Student: What surface does this nanobody cover on its target, a co-chaperone DjlA N-terminal domain-containing protein from Rhodothermales?

Target: MIERDFLLRQVHQLAQVLAAVIGRRGEGDHVEAEEALAEGLQSTLGVRLDRLRAMSRPEVTALVSEDGAVSAEKAVALADVLSEDAEAEGRVRARWLYEAALAVGGPVPFDVQARLDALPEG

Starting nanobody: QVQLQESGGGLVQAGGSLRLSCAASGSVLSILREGWYRQAPGKQRELVAHSYSGGNTYYADSVKGRFTISRDNAKNTVYLQMNSLKPEDTAVYYCNAAVRRSPYTVEYYWGQGTQVTVSS

Here is the predicted structure of the unmutated complex.
């Protein structure tokens, strides 16, 4: 189904964004890590990072919803990316997204509760 | 799957030292970042240190200058050397890794934790 292929591409693209952000930080390049985060979110979701940092819980939940229902896979993938945001506002949205994934009640990636519990205070 | 096992915790007097170890097992394409977190009773888990595959490290302000993260690639083990320990360092210490499992997946893994208790 074309919508499921699109969802899986977005989940894989978000994983690539995550690896790029971590990689840039590993090189000590915090400006490039910020750019990788912003460019990756724009390319994958069509959303500016500063907009995403300002979204309400319903707005950010809608980004990971398909046909009115939260996709746990996409929610976790986006939360993982935002958990790496240097700004607390991104990490707040990561918390909301992990919570949304857990509330679905279906299969979620391994250790989502531990990832939620490990988010730094912003 | 990747498994992380912490060791080296225990009871130590204030001003003392401990070295924590985190041994990793399982198959991965690459390890992107490893680190240590800690959680004191009634508090949220907090980041202590990260070691990135690119060579960079990060330390929380509360431990900077006292703690050192390092890695032994031959043993696939990451260490946290903790010097000049204070009672406020008392916590369960967890190791964590962000790993690339396939060309399309990055996953986070956690150990079960090791208790560190610093008496005054």
């Amino acid at each position: 189904m074309i919508e499921r292929d699109f969802l899986l591409r977005q989940v894989h693209q978000l994983a690539q964004v995550l690896a790029a952000v971590i990689g840039r930080r590993g090189e000590g390049d915090h400006v490039e890590a910020e750019e990788a985060l912003a460019e990756g979110l724009q390319s994958t979701l069509g959303v500016r990072l500063d907009r995403l940092r300002a979204m309400s819980r319903p707005e950010v939940t809608a980004l990971v919803s398909e046909d009115g229902a939260v996709s746990a896979e996409k929610a976790v993938a986006l939360a993982d990316v935002l958990s790496e945001d240097a700004e607390a506002e991104g990490r707040v949205r990561a918390r909301w997204l992990y919570e949304a994934a857990l509330a679905v009640g279906g299969p979620v990636p391994f250790d989502v509760q531990a990832r939620l519990d490990a988010l730094p205070e912003g | 799957q990747v498994q992380l096992q912490e060791s080296g915790g225990g009871l130590v007097q204030a001003g003392g030292s401990l070295r924590l170890s985190c041994a990793a097992s399982g198959s991965v394409l690459s390890i992107l970042r490893e680190g240590w977190y800690r959680q004191a009773p009634g508090k949220q888990r907090e980041l202590v240190a990260h070691s990135y595959s690119g060579g960079n490290t990060y330390y929380a302000d509360s431990v900077k200058g006292r703690f050192t993260i390092s890695r032994d690639n031959a043993k696939n083990t990451v260490y946290l050397q903790m010097n000049s320990l204070k009672p406020e360092d008392t916590a369960v210490y967890y190791c964590n890794a962000a790993v690339r499992r396939s060309p399309y997946t990055v996953e986070y893994y956690w150990g079960q934790g090791t208790q560190v208790t610093v008496s005054s």

Tutor: A mostly helical one. The binder's CDR loops lie along target residues H12 to G26 and reach D80 and E84, while its framework covers the area around target A118. Structures and binding changes alike are computed predictions, not measurements. Numbering runs sequentially along each chain, without an antibody scheme.

Student: Each mutant builds on the best design so far, initially the starting nanobody. R33L with Y108E: gain, loss, or wash?

Tutor: A large predicted loss. Binder R33 formed a salt bridge with target E84 and touched I22. Binder Y108 hydrogen-bonded to that same E84 and lay against L18, D80 and R115. The mutant cannot be placed reliably. Removing a positive charge and adding a negative one near acidic residues could both hurt.

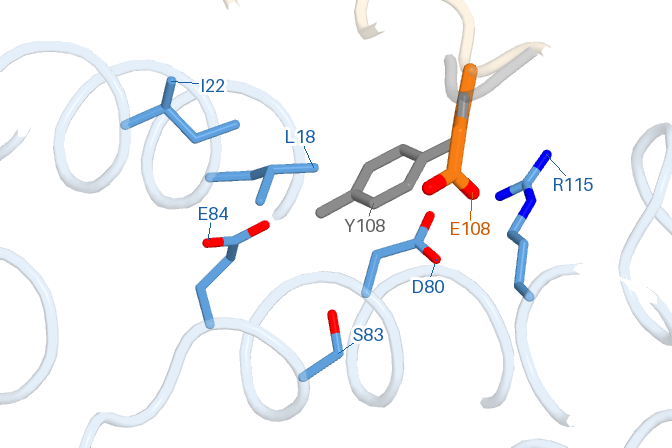
Y108E overlaid on the earlier pose near target D80, E84 and R115, with the old side chain gray, the new one orange and target residues blue. These views use one predicted model apiece and draw its polar contacts as dashes; a bond that most other predictions lack is treated as absent in the text.

Student: Could you say whether P103G is favourable for binding?

Tutor: It is predicted to be very unfavourable. Binder P103, in CDR3, had no consistent target contact, so contacts don't explain why the mutant lacks a clear binding position. Glycine may loosen the loop in this particular design.

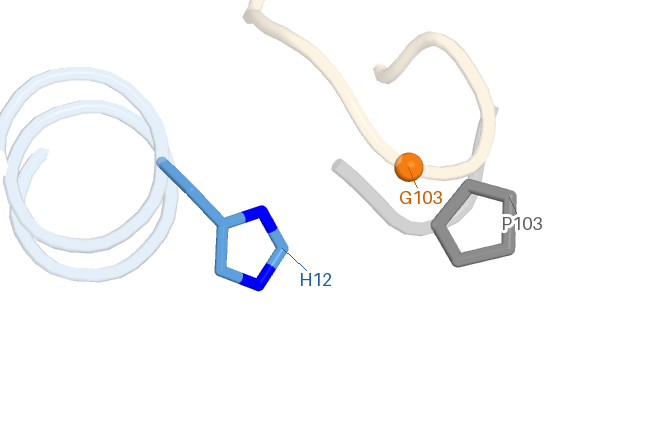
P103G beside target H12.

Student: Would the R33I, Y108F mutant bind better or worse?

Tutor: Far worse in the prediction, with no dependable placement. Isoleucine cannot form the salt bridge to target E84, and phenylalanine keeps the ring but lacks the hydroxyl that bonded to it. Either swap could be responsible.

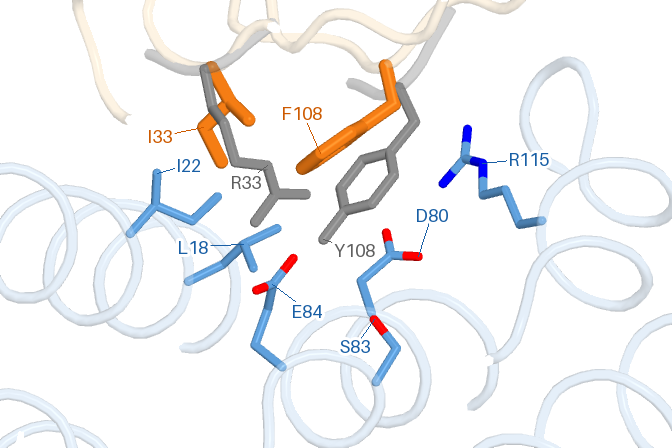
Y108F and R33I overlaid on the earlier pose near target I22, D80 and E84.

Student: Does R100F bring stronger binding?

Tutor: No, predicted binding weakens. In CDR3, R100 only grazed target A19, whereas phenylalanine rests against it. Binder L32 also gains target I22, and binder V106 gains A19. But binder Y108 loses target L18 and its hydrogen bond to E84, and binder Q44 stops packing against target E121. Those losses may outweigh the gains.

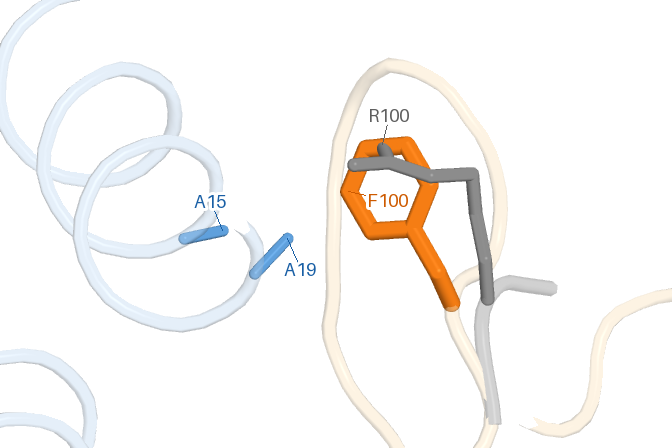
R100F beside target A15 and A19.

Student: Quick check on N56G: gain, loss, or wash?

Tutor: A large computed loss, leaving the binding position uncertain. Binder N56, in CDR2, hydrogen-bonded to the backbone of target R25 and paired backbone to backbone with G26. Glycine removes the side chain and adds flexibility, which may unsettle both bonds.

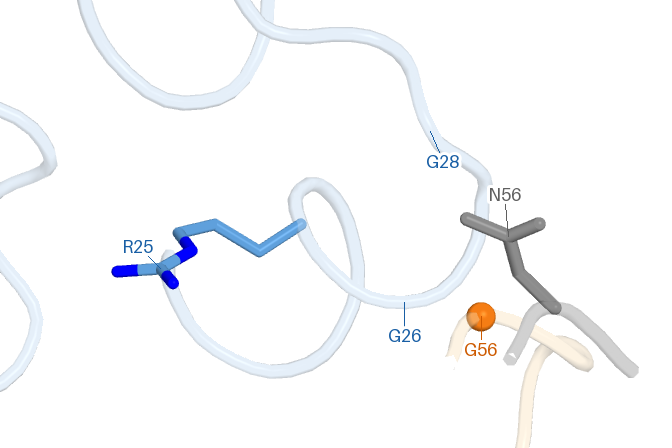
N56G near target R25, G26 and G28.

Student: Is G54S with V106D a favourable change?

Tutor: No, it is modelled as very unfavourable, and no clear pose emerges. Binder G54 just brushed target G26, while binder V106 sat against target L18. Burying a charge beside leucine is probably costly, though the serine may contribute too.

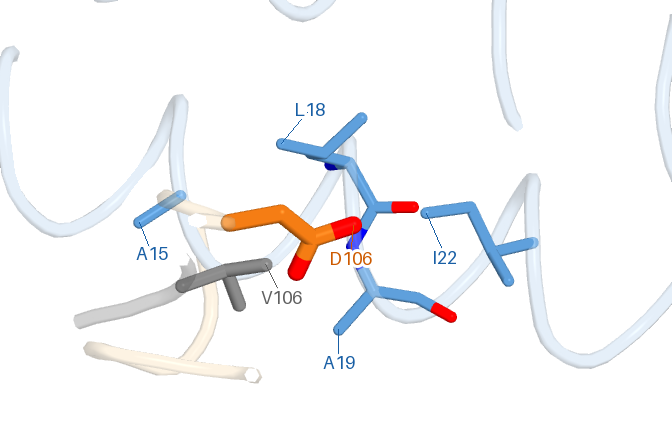
V106D overlaid on the earlier pose near target A15, L18 and A19.

Student: Would A98V with R100F bind better or worse?

Tutor: Better, by prediction, and this becomes the best design so far. Binder V98 presses against target I22, which alanine scarcely reached, and binder F100 covers target Q16 and A19. Binder L32 also gains I22, although binder Y108 loses its hydrogen bond to E84. Since R100F alone was worse, A98V makes the difference here, perhaps by completing a hydrophobic patch. Whether it helps without F100 is unknown.

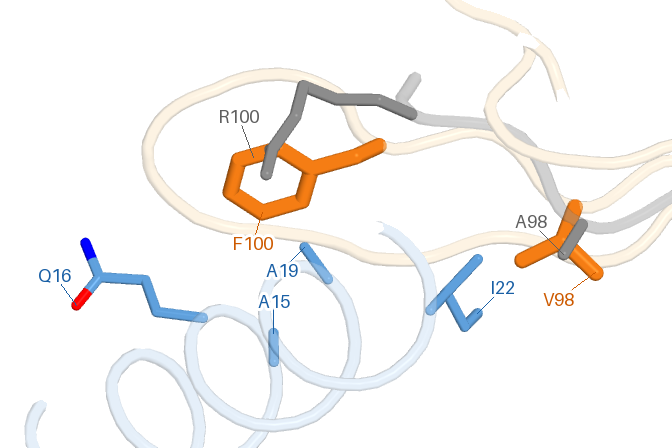
R100F and A98V near target Q16, A19 and I22.

Student: With those swaps kept, does Y52G plus Y104H strengthen binding?

Tutor: No, predicted binding weakens greatly, and the pose becomes unreliable. Binder Y52 spanned target I22, R25 and G26, and binder Y104 leaned on target H12. One ring disappears and the other shrinks, so both ends of this stretch may lose packing.

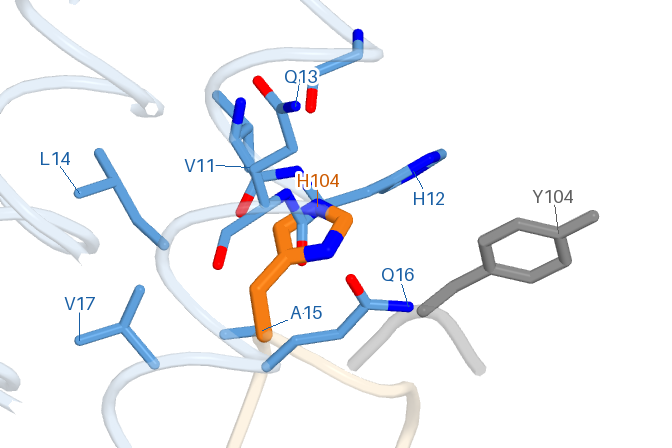
Y104H overlaid on the earlier pose near target H12, A15 and Q16.

Student: L32F: gain, loss, or wash?

Tutor: A large predicted loss, with no convincing placement. Binder L32, in CDR1, fitted against target A19 and I22. Phenylalanine is also hydrophobic, but its rigid ring may be too bulky for that space.

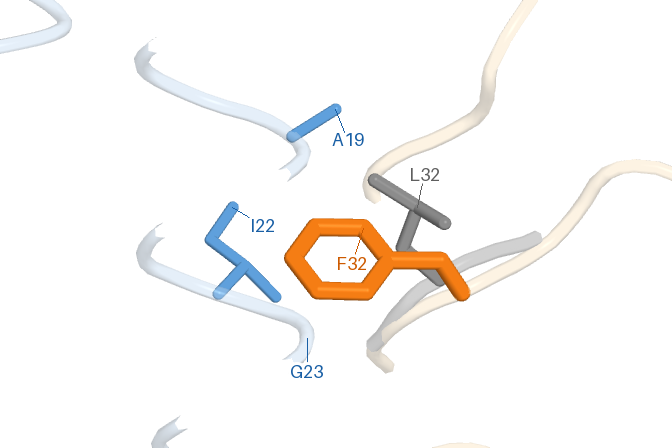
L32F overlaid on the earlier pose near target A19, I22 and G23.

Student: Could you say whether R33P with N56S is favourable?

Tutor: Strongly unfavourable, as modelled, and the mutant's position is unresolved. Proline removes the salt bridge to target E84 and may distort the binder's backbone. Serine may be too short to reach target R25 as asparagine did. Their effects can't be separated.

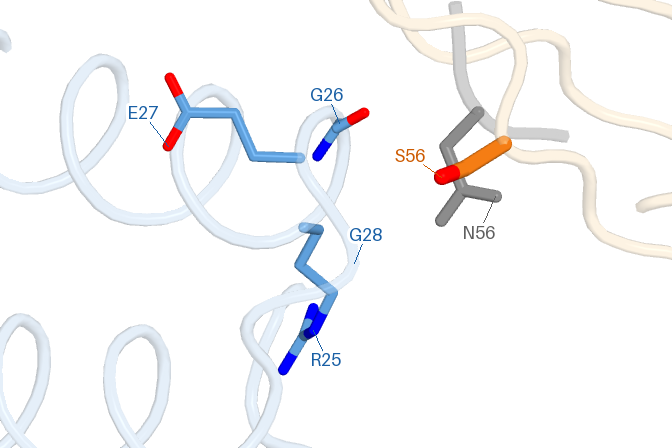
N56S overlaid on the earlier pose near target R25 and G26.

Student: Would V98L with Y108R bind better or worse than the best design so far?

Tutor: It is expected to bind far worse, and has no trustworthy pose. Binder V98 touched target I22, and binder Y108 lay against target D80 and R115. Leucine might crowd the first site, while arginine gives up the ring and puts a positive charge near R115.

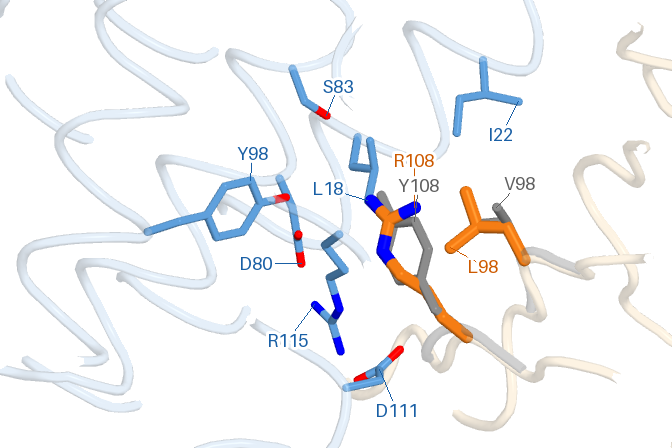
Y108R and V98L near target I22, D80 and R115.

Student: Does Y52D bring stronger binding?

Tutor: No, computed binding is much weaker, with no settled placement. A short, charged aspartate probably cannot replace the broad surface that tyrosine laid over target I22, R25 and G26, even with R25's positive charge nearby.

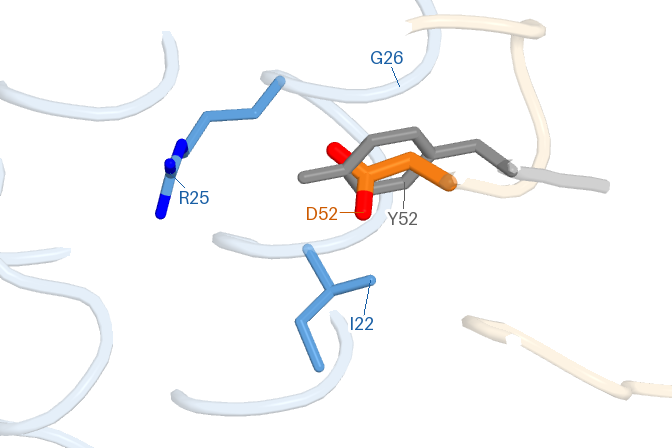
Y52D beside target I22, R25 and G26.

Student: And Y52N: gain, loss, or wash?

Tutor: A large predicted loss, again without a clear pose. Asparagine is uncharged, so charge alone can't explain both results. Glycine, aspartate and asparagine all lack the ring, suggesting that this site needs its packing.

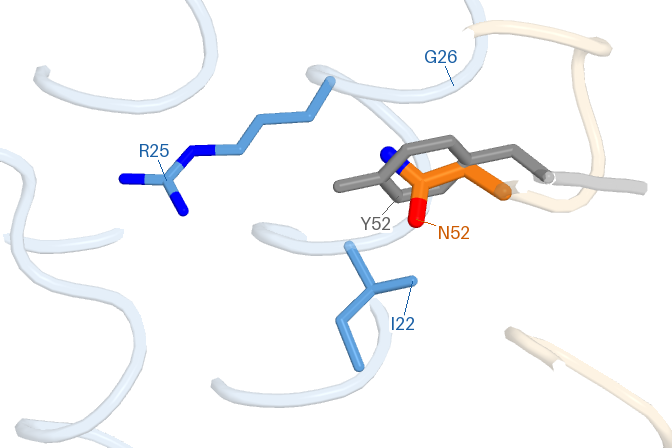
Y52N beside target I22, R25 and G26.

Student: Is V28T favourable for binding?

Tutor: Yes, it is predicted to be favourable, and it joins the best design so far. Neither valine nor threonine at this CDR1 position makes lasting contact with the target. Elsewhere, binder V98 loses its packing against target I22, so the contacts don't explain the gain.

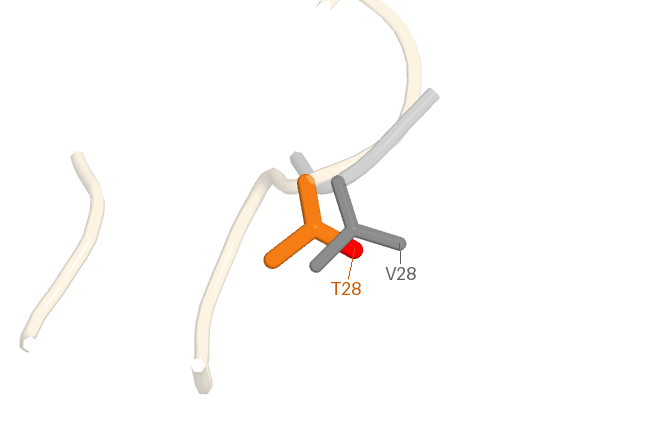
V28T, with no target residue close enough to draw.

Student: On that background, would Y58D with V106I bind better or worse?

Tutor: Neither; predicted binding is about the same, so the swaps aren't kept. Binder position 58 has no regular target contact either way. Binder I106 meets target A15 and L18 just as valine did, consistent with a site that accepts either branched hydrophobic side chain.

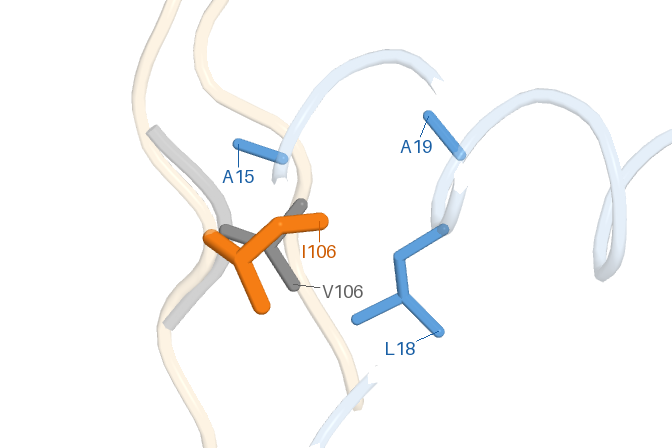
V106I near target A15, L18 and A19.

Student: Does G55T with N56E bring stronger binding?

Tutor: No, modelled binding weakens. Binder T55 gains a backbone hydrogen bond with target G26, which glycine hardly touched. Binder E56 keeps its own bond to G26 and reaches target G28, but the bond to R25's backbone is gone. That bond may matter more than the additions, though neither swap appears alone.

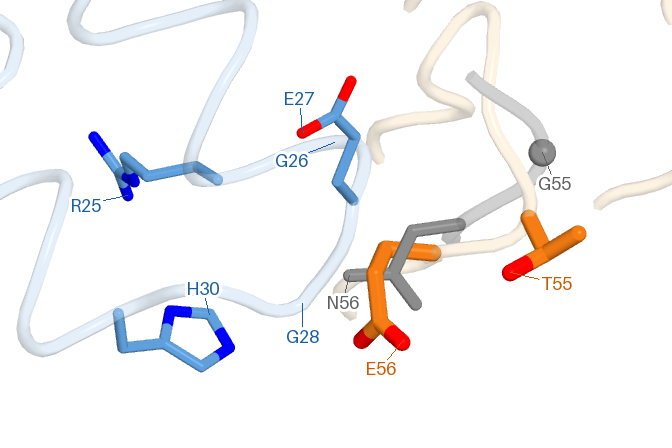
N56E and G55T near target R25, G26 and G28.

Student: Quick check on S30N: gain, loss, or wash?

Tutor: A predicted wash, so S30 stays. Both side chains are small and polar, and neither engages the target consistently from this spot in CDR1.

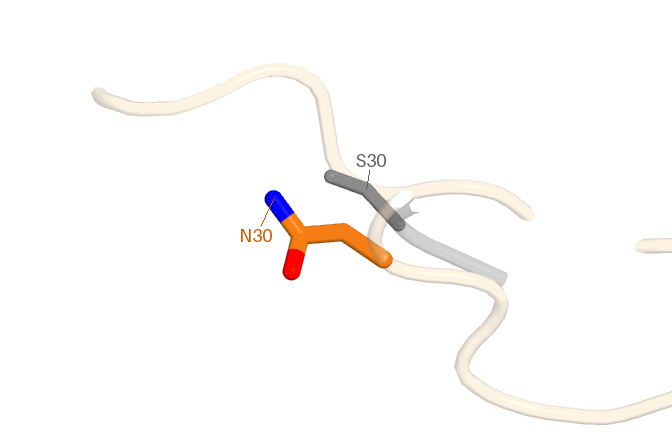
S30N, with no target residue close enough to draw.

Student: Is P103G favourable in the best design so far?

Tutor: It is predicted to be neutral, so proline stays. Binder P103 now hydrogen-bonds through its backbone to target Q16, and glycine preserves that bond. The same swap was very damaging in the starting design, so perhaps the intervening swaps support the loop.

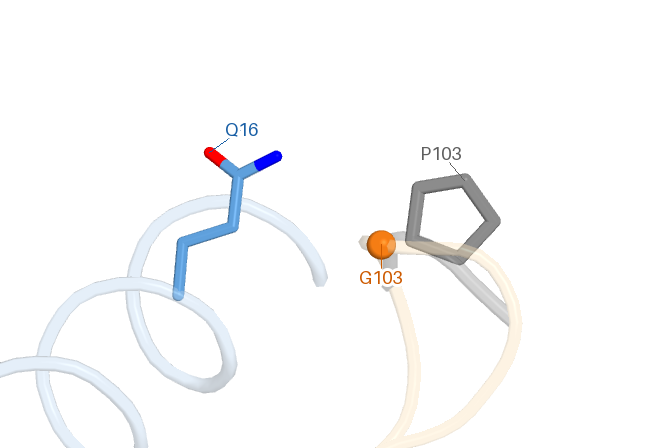
P103G beside target Q16.

Student: Which design is best overall?

Tutor: The one carrying V28T, A98V and R100F. It is predicted to bind far better than the start, with moderate confidence in its interface.

Final nanobody: QVQLQESGGGLVQAGGSLRLSCAASGSTLSILREGWYRQAPGKQRELVAHSYSGGNTYYADSVKGRFTISRDNAKNTVYLQMNSLKPEDTAVYYCNAVVFRSPYTVEYYWGQGTQVTVSS

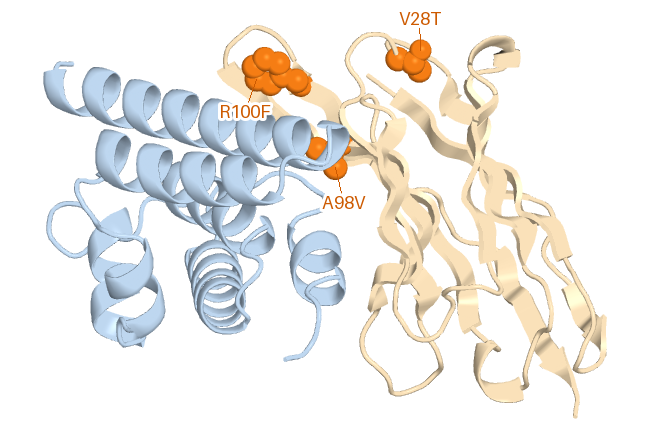
The whole final complex, with the target pale blue, the binder pale orange and the side chains from V28T, A98V and R100F as orange spheres.

Student: What does this target want from a binder?

Tutor: The predictions favor well-fitted hydrophobic side chains along the target's helix: binder L32 against A19 and I22, valine or isoleucine at binder 106 against A15 and L18, and binder F100, accompanied by V98, over Q16 and A19. They favor the ring of binder Y52 across target I22, R25 and G26, with binder N56 bonding to the backbone there. Threonine is preferred at binder 28, for reasons the contacts don't reveal.

They also support keeping binder R33 for its salt bridge to target E84, and the binder's aromatic Y104 and Y108, though these only change in paired swaps. The binder's framework residues Y37, R45 and W110 cover target A118, but their preferences are untested. The predictions argue against shrinking binder positions 52 or 56, putting a bulky ring at 32 and, less certainly, placing charges at 106 or 108.